Editing a minibinder against a bacterial nucleotidyltransferase

A leucine flanked by glycines marks a surface loop on our target, a bacterial nucleotidyltransferase family protein. Nearby runs a short strand whose backbone is open to pairing with a partner.

The target sequence is: MTGGEKKDFADFIAALNAQGVEYVIVGGYAVVFHGHVRFTKDIDILVRPTPRNAKRLMSALKGFGFGGLGLKESDVRPGNIIQLGRPPNRIDLLMSIDGVDADAAWDERVMGSFLGQTAGFLSKERLIENKKATGRTQDRADAEALERE

The starting minibinder, 93 residues long, is: MKRRRRKIITILEVDADVELPGGIFVSPDDDYIYVTLYNDDGTIKAQIAIAKAGITDEASTKSLSEDVTVVPKRVIAPDGSTRYKVGIIQEVN

The predicted pose of the binder on its target:
């Protein structure tokens, strides 16, 4: 059910916002936000890996029904990956991305709307840098498309 | 100071077979949730069977291998149905 799956993404963003989690939408949905419409499934969210933000994230996850399943505040740190749900509509929580400083990503975020929820998106410049640093075939295509503007 | 290994932590509701990163496969039937860890060559490295009757609304920790922990939990959905969630914590190089 496509509508139900998108509702989960919207509800999750709302949960992050309600707890004041510092995050930035990156990846395919950020590419779409900046005007390059393409198919994308999973939502990728860069979460600032600070102790304060880890506490806020844990509160959001508890309210969303994912509390008490082995995830700890200390797991919110660079190098770790937190995945919620299963393919094809997984939520990926990242604490770092290639080629972009997490503080710069946060400071330069562009505010917009995601499925009716206010959300910050990785800036176009940083998204291009991220895609070039990652360098897979789709990433290079994304970077090229973004640069045409 | 010793190098810390990275973690992949996956949290999901278990209602069908699912393949996860790192060679992990989760397969529920009526009575059990099976969690299998595969080697790179496709052979089974470890497997546990978690009896659904033993899963409560308080999470518990199960060791699948020295690098993989499984944390099952029962949840009552808003429609009154019983659902199962698992956390899977993998330590990776």
């Amino acid at each position: 059910m496509t509508g139900g799956e998108k509702k989960d993404f919207a509800d999750f963003i709302a949960a992050l916002n309600a707890q004041g989690v510092e995050y930035v939408i990156v990846g395919g949905y950020a590419v779409v936000f900046h005007g390059h419409v393409r198919f994308t499934k999973d939502i990728d969210i860069l979460v600032r890996p600070t102790p304060r933000n880890a506490k806020r994230l844990m509160s959001a996850l508890k309210g969303f029904g994912f509390g008490g399943l082995g995830l700890k505040e200390s797991d919110v740190r660079p190098g770790n990956i937190i995945q919620l749900g299963r393919p094809p509509n997984r939520i990926d929580l990242l604490m770092s991305i290639d080629g972009v400083d997490a503080d710069a990503a946060w400071d330069e975020r562009v505010m917009g709307s995601f499925l009716g929820q206010t959300a910050g998106f990785l800036s176009k410049e940083r998204l291009i840098e991220n895609k070039k640093a990652t360098g897979r075939t789709q990433d290079r295509a994304d970077a090229e498309a973004l640069e045409r503007e | 100071m010793k190098r810390r290994r990275r973690k992949i932590i996956t949290i999901l509701e278990v209602d069908a077979d699912v393949e996860l990163p790192g060679g992990i496969f989760v397969s529920p039937d009526d009575d059990y949730i099976y969690v299998t860890l595969y080697n790179d060559d496709g052979t089974i490295k470890a497997q546990i069977a978690i009896a659904k009757a033993g899963i409560t609304d308080e999470a518990s920790t199960k060791s699948l291998s020295e690098d993989v922990t499984v944390v099952p939990k029962r949840v009552i959905a808003p429609d009154g149905s019983t659902r199962y969630k698992v956390g899977i914590i993998q330590e990776v190089n």

That leucine is target L69, and binder I11, V71, K73 and K85 gather around it. The binder's first strand forms backbone hydrogen bonds with target I81, Q83 and G85. All structures and binding effects here are computed, and none has been tested experimentally. Each round edits the parent sequence, meaning the best binder design so far.

Q: What does I11->Y + D15->Q do? Binder I11, in the first strand, nestles among target F66, L69, L71 and L84, while loop residue D15 forms a salt bridge with target R86.

A: Predicted affinity is much lower, so the parent sequence stays. The tyrosine hydrogen bonds to the backbone of target L69 but loses target L71, and the salt bridge becomes a hydrogen bond. Binder K85 and I89 also lose packing against the target loop. A bulky ring may fit poorly, though either edit could be responsible.

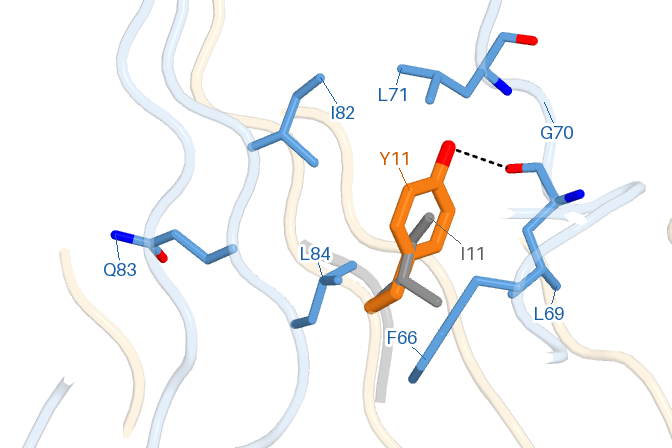
I11->Y near target F66, L69, L71 and L84, with the old side chain gray, the new one orange and target residues blue. These views use one predicted model apiece and draw its polar contacts as dashes; only those that persist from model to model count as bonds in the text.

Q: How about R4->K + I11->P? Binder R4 lies in a loop against the similarly charged target R77. Besides its hydrophobic contacts, I11 pairs its backbone with target Q83 and G85.

A: This variant is expected to be a far weaker binder and is dropped. The lysine only grazes target G79. Proline, which has no amide hydrogen, loses the backbone pairing and much of the packing, making it the likelier cause.

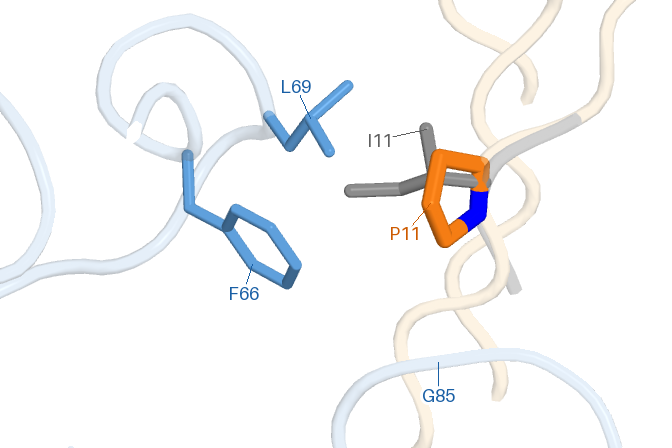
I11->P near target F66, L69 and G85, with the old binder overlaid on the new pose.

Q: What happens with K7->A? This first-strand lysine forms a salt bridge with target D75 and backbone hydrogen bonds with target N80 and I81.

A: The edit is expected to reduce affinity, so lysine stays. Alanine keeps the backbone bonds but loses the salt bridge, suggesting that the charge pair contributes.

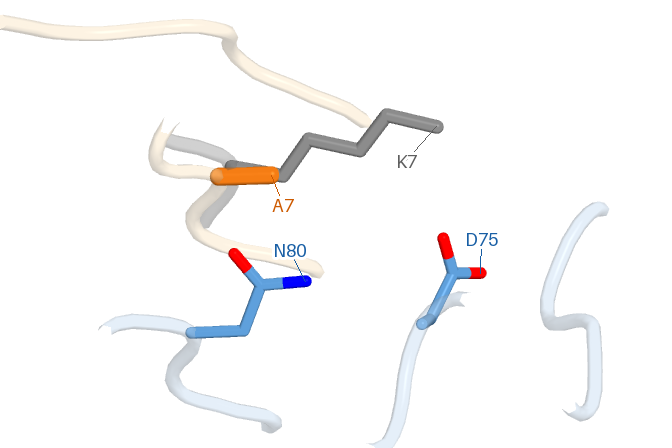
K7->A beside target D75 and N80.

Q: And K7->R + K85->Y? Binder K7 pairs with target D75. Binder K85, in the eighth strand, touches target L69 and hydrogen bonds to the backbone of target G65.

A: Predicted affinity is about the same, and neither edit is kept. Arginine preserves the salt bridge, while tyrosine trades the hydrogen bond for contact with target F66, possibly an even exchange.

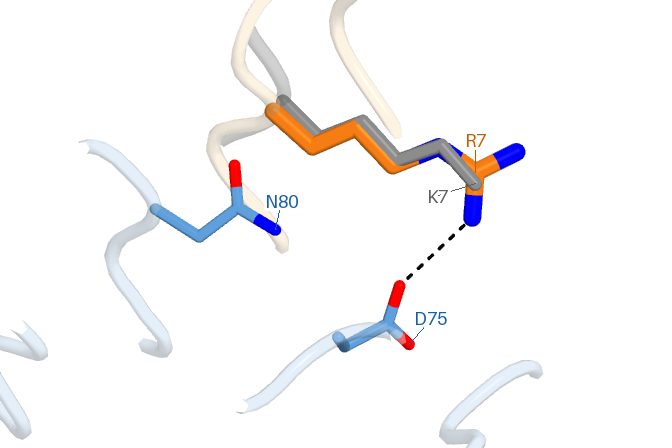
K7->R beside target D75 and N80.

Q: What does reversing a charge with R6->E do? Binder R6, in the first strand, rests against target G79.

A: Affinity is expected to hold roughly steady, and the parent sequence stays. Glutamate rests on the same glycine, a contact that appears indifferent to charge.

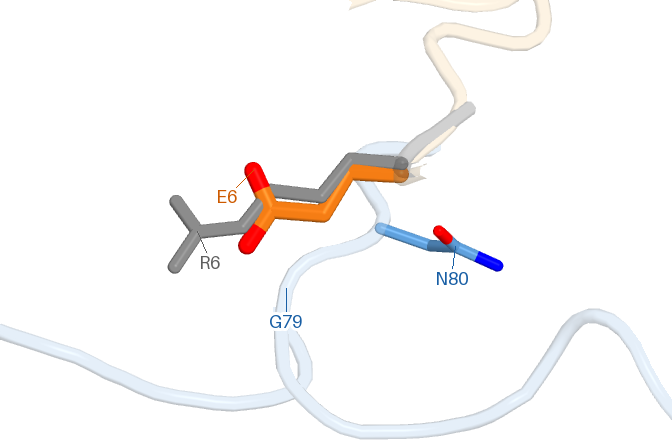
R6->E beside target G79 and N80.

Q: How does I11->F + V71->P fare? Binder I11 occupies the hydrophobic patch, and binder V71, in the seventh strand, touches target L69.

A: The pair is expected to reduce affinity sharply and is discarded. Phenylalanine keeps the old contacts and adds target I82, and proline still touches target L69, so contacts alone do not explain the drop. The ring may crowd the patch, or proline may strain its strand.

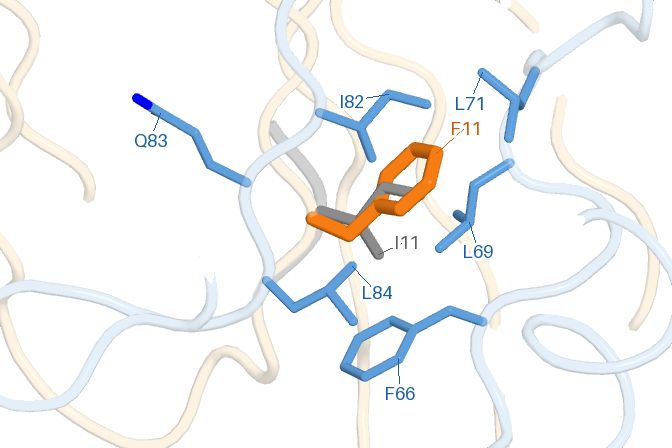
I11->F among target F66, L69, L71, I82 and L84.

Q: What about P21->D? This second-strand proline only brushes target Q83.

A: Predicted affinity is higher, and D21 joins the parent sequence. The aspartate hydrogen bonds to target Q83 and forms a salt bridge with target R90. Its carboxylate probably helps by engaging polar side chains that proline could not.

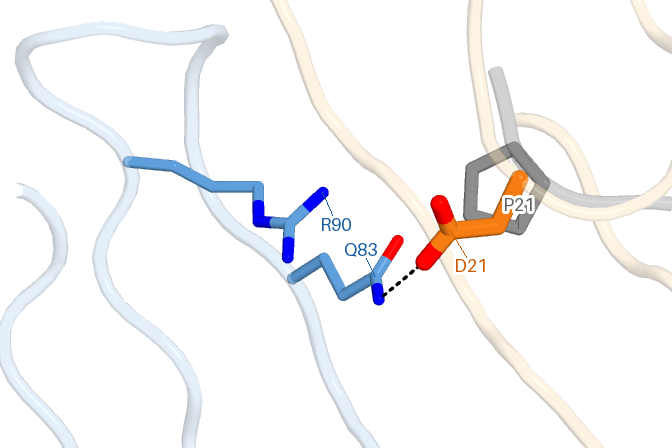
P21->D beside target Q83 and R90.

Q: What follows from R4->E? Binder R4 places its positive charge close to target R77.

A: Predicted affinity is essentially unchanged, so R4 stays. The glutamate finds no lasting partner, and removing the repulsion seems to count for little.

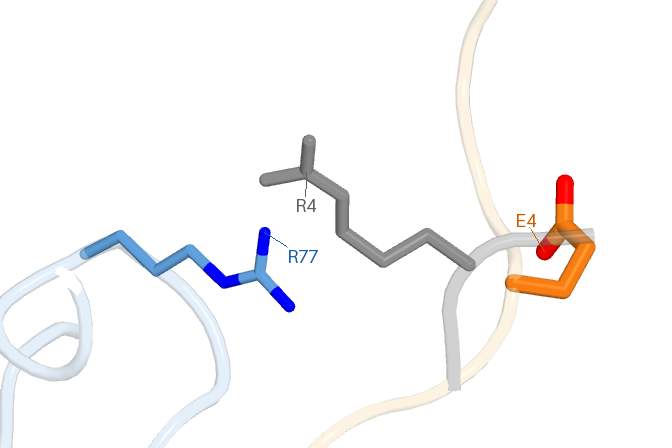
R4->E near target R77.

Q: And the combination R4->E + R6->H? The two binder arginines lie against target R77 and G79, respectively.

A: Expected affinity is again similar, and neither edit is adopted. This time glutamate forms a salt bridge with target R77, while histidine keeps the glycine contact. A bridge that comes and goes between rounds may be too loosely held to matter.

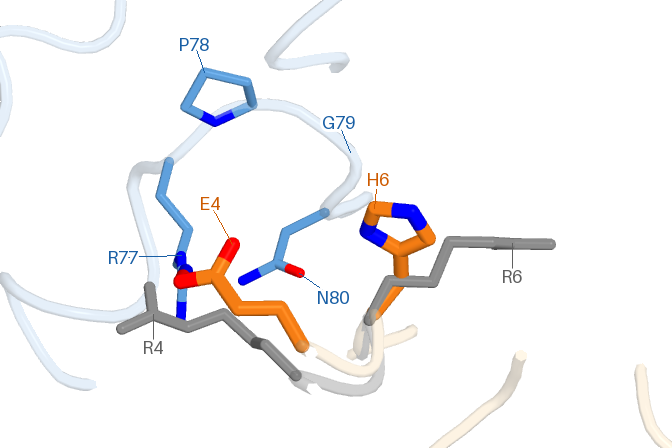
R4->E + R6->H alongside target R77, P78, G79 and N80.

Q: What does I11->H do alone? The isoleucine contacts target F66, L69, L71 and L84.

A: The result is expected to be a weaker binder and is set aside. Histidine keeps those neighbors and hydrogen bonds to the backbone of target G68, while binder K85 loses contact with target L69. Placing a polar ring among hydrophobic side chains probably costs more than the bond returns.

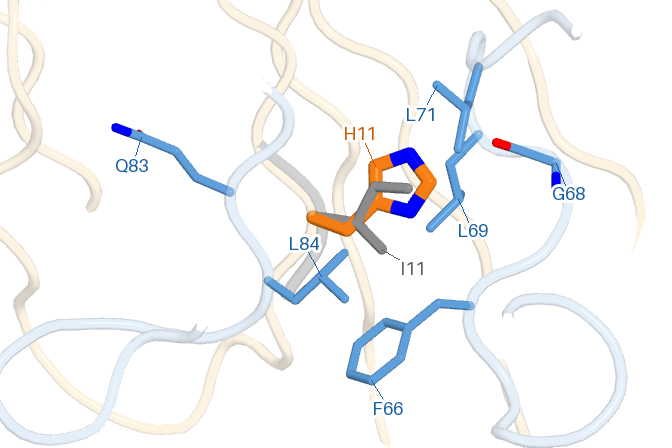
I11->H among target F66, G68, L69, L71 and L84.

Q: How about I50->V? Binder I50, in the fifth strand, has no consistent contact with the target.

A: Predicted affinity hardly moves, and the parent sequence stays. Valine makes no regular contact either, so the missing methyl group presumably leaves the interface alone.

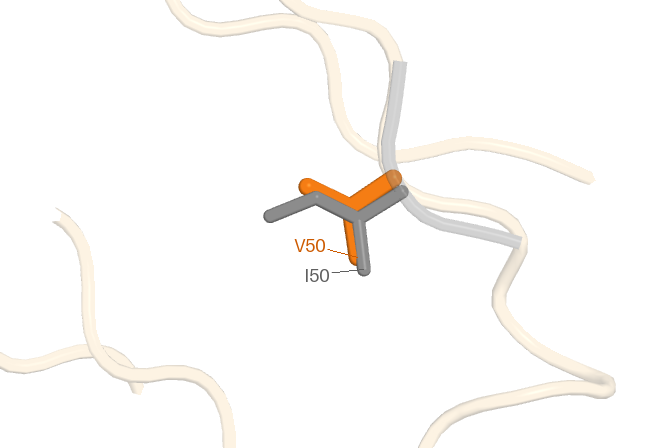
I50->V, with no target residue close enough to draw.

Q: What comes of V71->W + K85->A? Binder V71 now touches target L69 and G70, while binder K85 contacts target L69 and the backbone of G65.

A: Predicted affinity is far lower, and both edits are dropped. Tryptophan reaches the same residues as valine, and alanine loses the bond to target G65. Binder D21 also loses its bond to target Q83, and binder I89 leaves target G70. Added bulk may shift the interface, but the two edits cannot be separated.

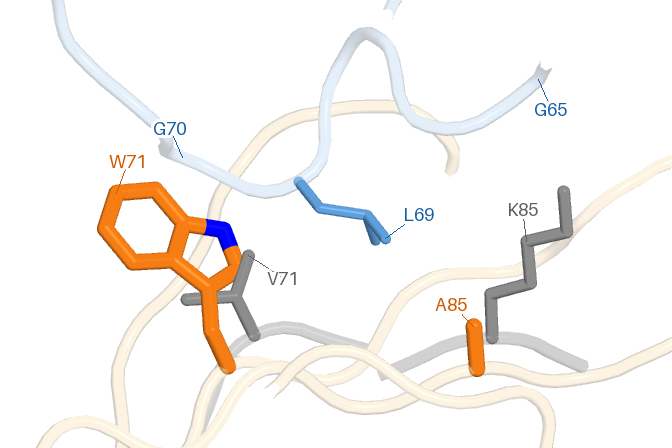
V71->W + K85->A around target G65, L69 and G70.

Q: What does A16->G change? This binder loop alanine makes only glancing contact with target R86.

A: Little change in affinity is predicted, so alanine stays. Glycine skims the same arginine, suggesting that the methyl group adds little.

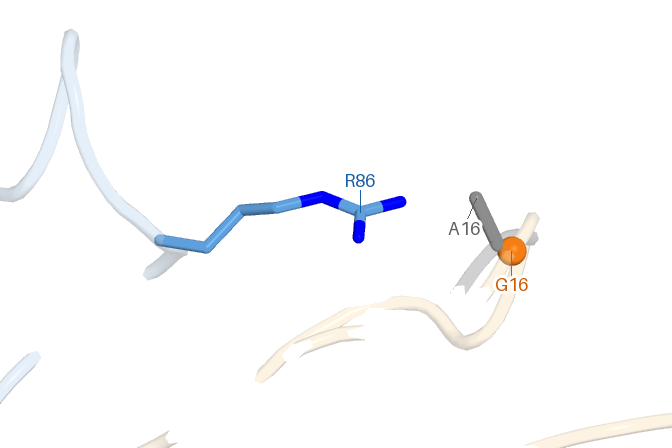
A16->G near target R86.

Q: How does I11->L + K73->R fare? Binder I11 sits in the hydrophobic patch, and K73, in the seventh strand, leans on target L69.

A: The pair is expected to enhance affinity, and both edits enter the parent sequence. Leucine keeps the backbone pairing and target F66, L69 and L84, though it loses target L71. Arginine hydrogen bonds to the backbone of target G67, a bond lysine made in the starting design but lacked going into this round. Arginine's reach, leucine's shape or both may account for the gain.

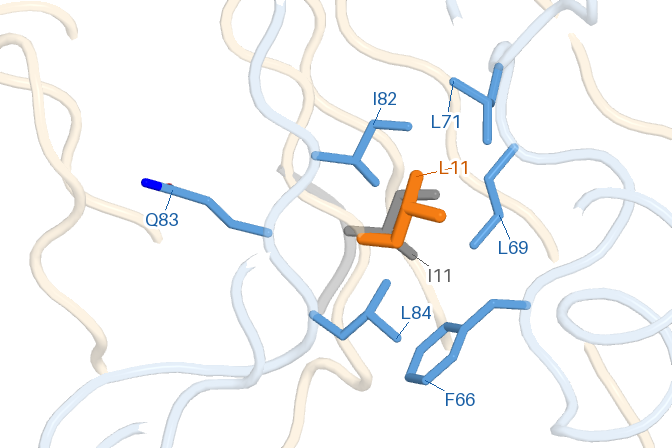
I11->L among target F66, L69, L71 and L84.

Q: What about G87->R + E91->L? Both sit in the binder's eighth strand, where G87 lightly brushes target L69 and E91 has no regular target partner.

A: This design is expected to be a weaker binder and is not kept. Arginine bonds to the backbone of target L69 and touches target G70, while leucine finds no partner. Binder V71 loses contact with both of those target residues, so arginine may displace useful packing, although the leucine could also contribute.

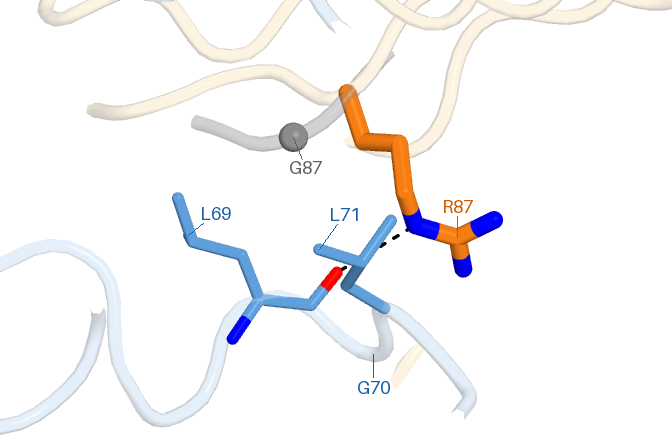
G87->R beside target L69, G70 and L71.

The best design overall carries I11->L + P21->D + K73->R. Its predicted affinity is higher than that of the starting design, and its interface is modeled with confidence.

Its sequence is: MKRRRRKIITLLEVDADVELDGGIFVSPDDDYIYVTLYNDDGTIKAQIAIAKAGITDEASTKSLSEDVTVVPRRVIAPDGSTRYKVGIIQEVN

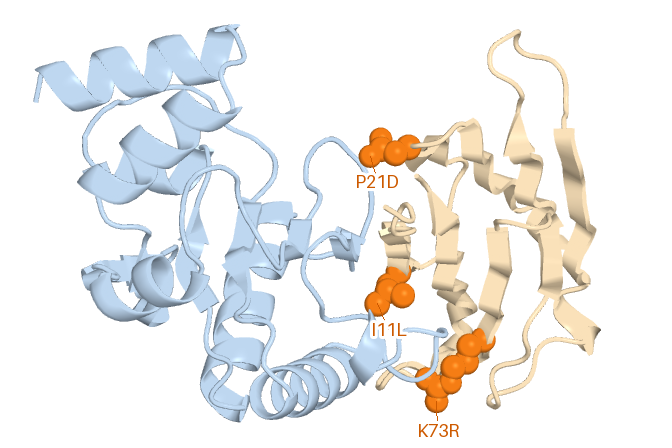
The final complex, with the target pale blue, the binder pale orange and side chains that differ from the start as orange spheres.

The predictions favor a binder whose first strand pairs with target I81, Q83 and G85 through positions 7, 9 and 11. Position 11 does best with a branched aliphatic side chain, leucine or isoleucine, facing target F66, L69 and L84. Two charge pairs appear to support the strand: lysine or arginine at binder position 7 for target D75, and aspartate at position 21 for target R90, with a hydrogen bond to target Q83. Charge at binder positions 4 and 6 seems to matter little.

Around target L69, the favored arrangement is a compact valine at binder position 71, arginine at 73 (tried only alongside L11) and a sizable side chain such as lysine or tyrosine at 85. The predictions argue against rings at position 11 and against removing the positive side chain at 7. Proline or tryptophan at 71, alanine at 85 and arginine at 87 also look worth avoiding, though each was seen only in combination with another edit.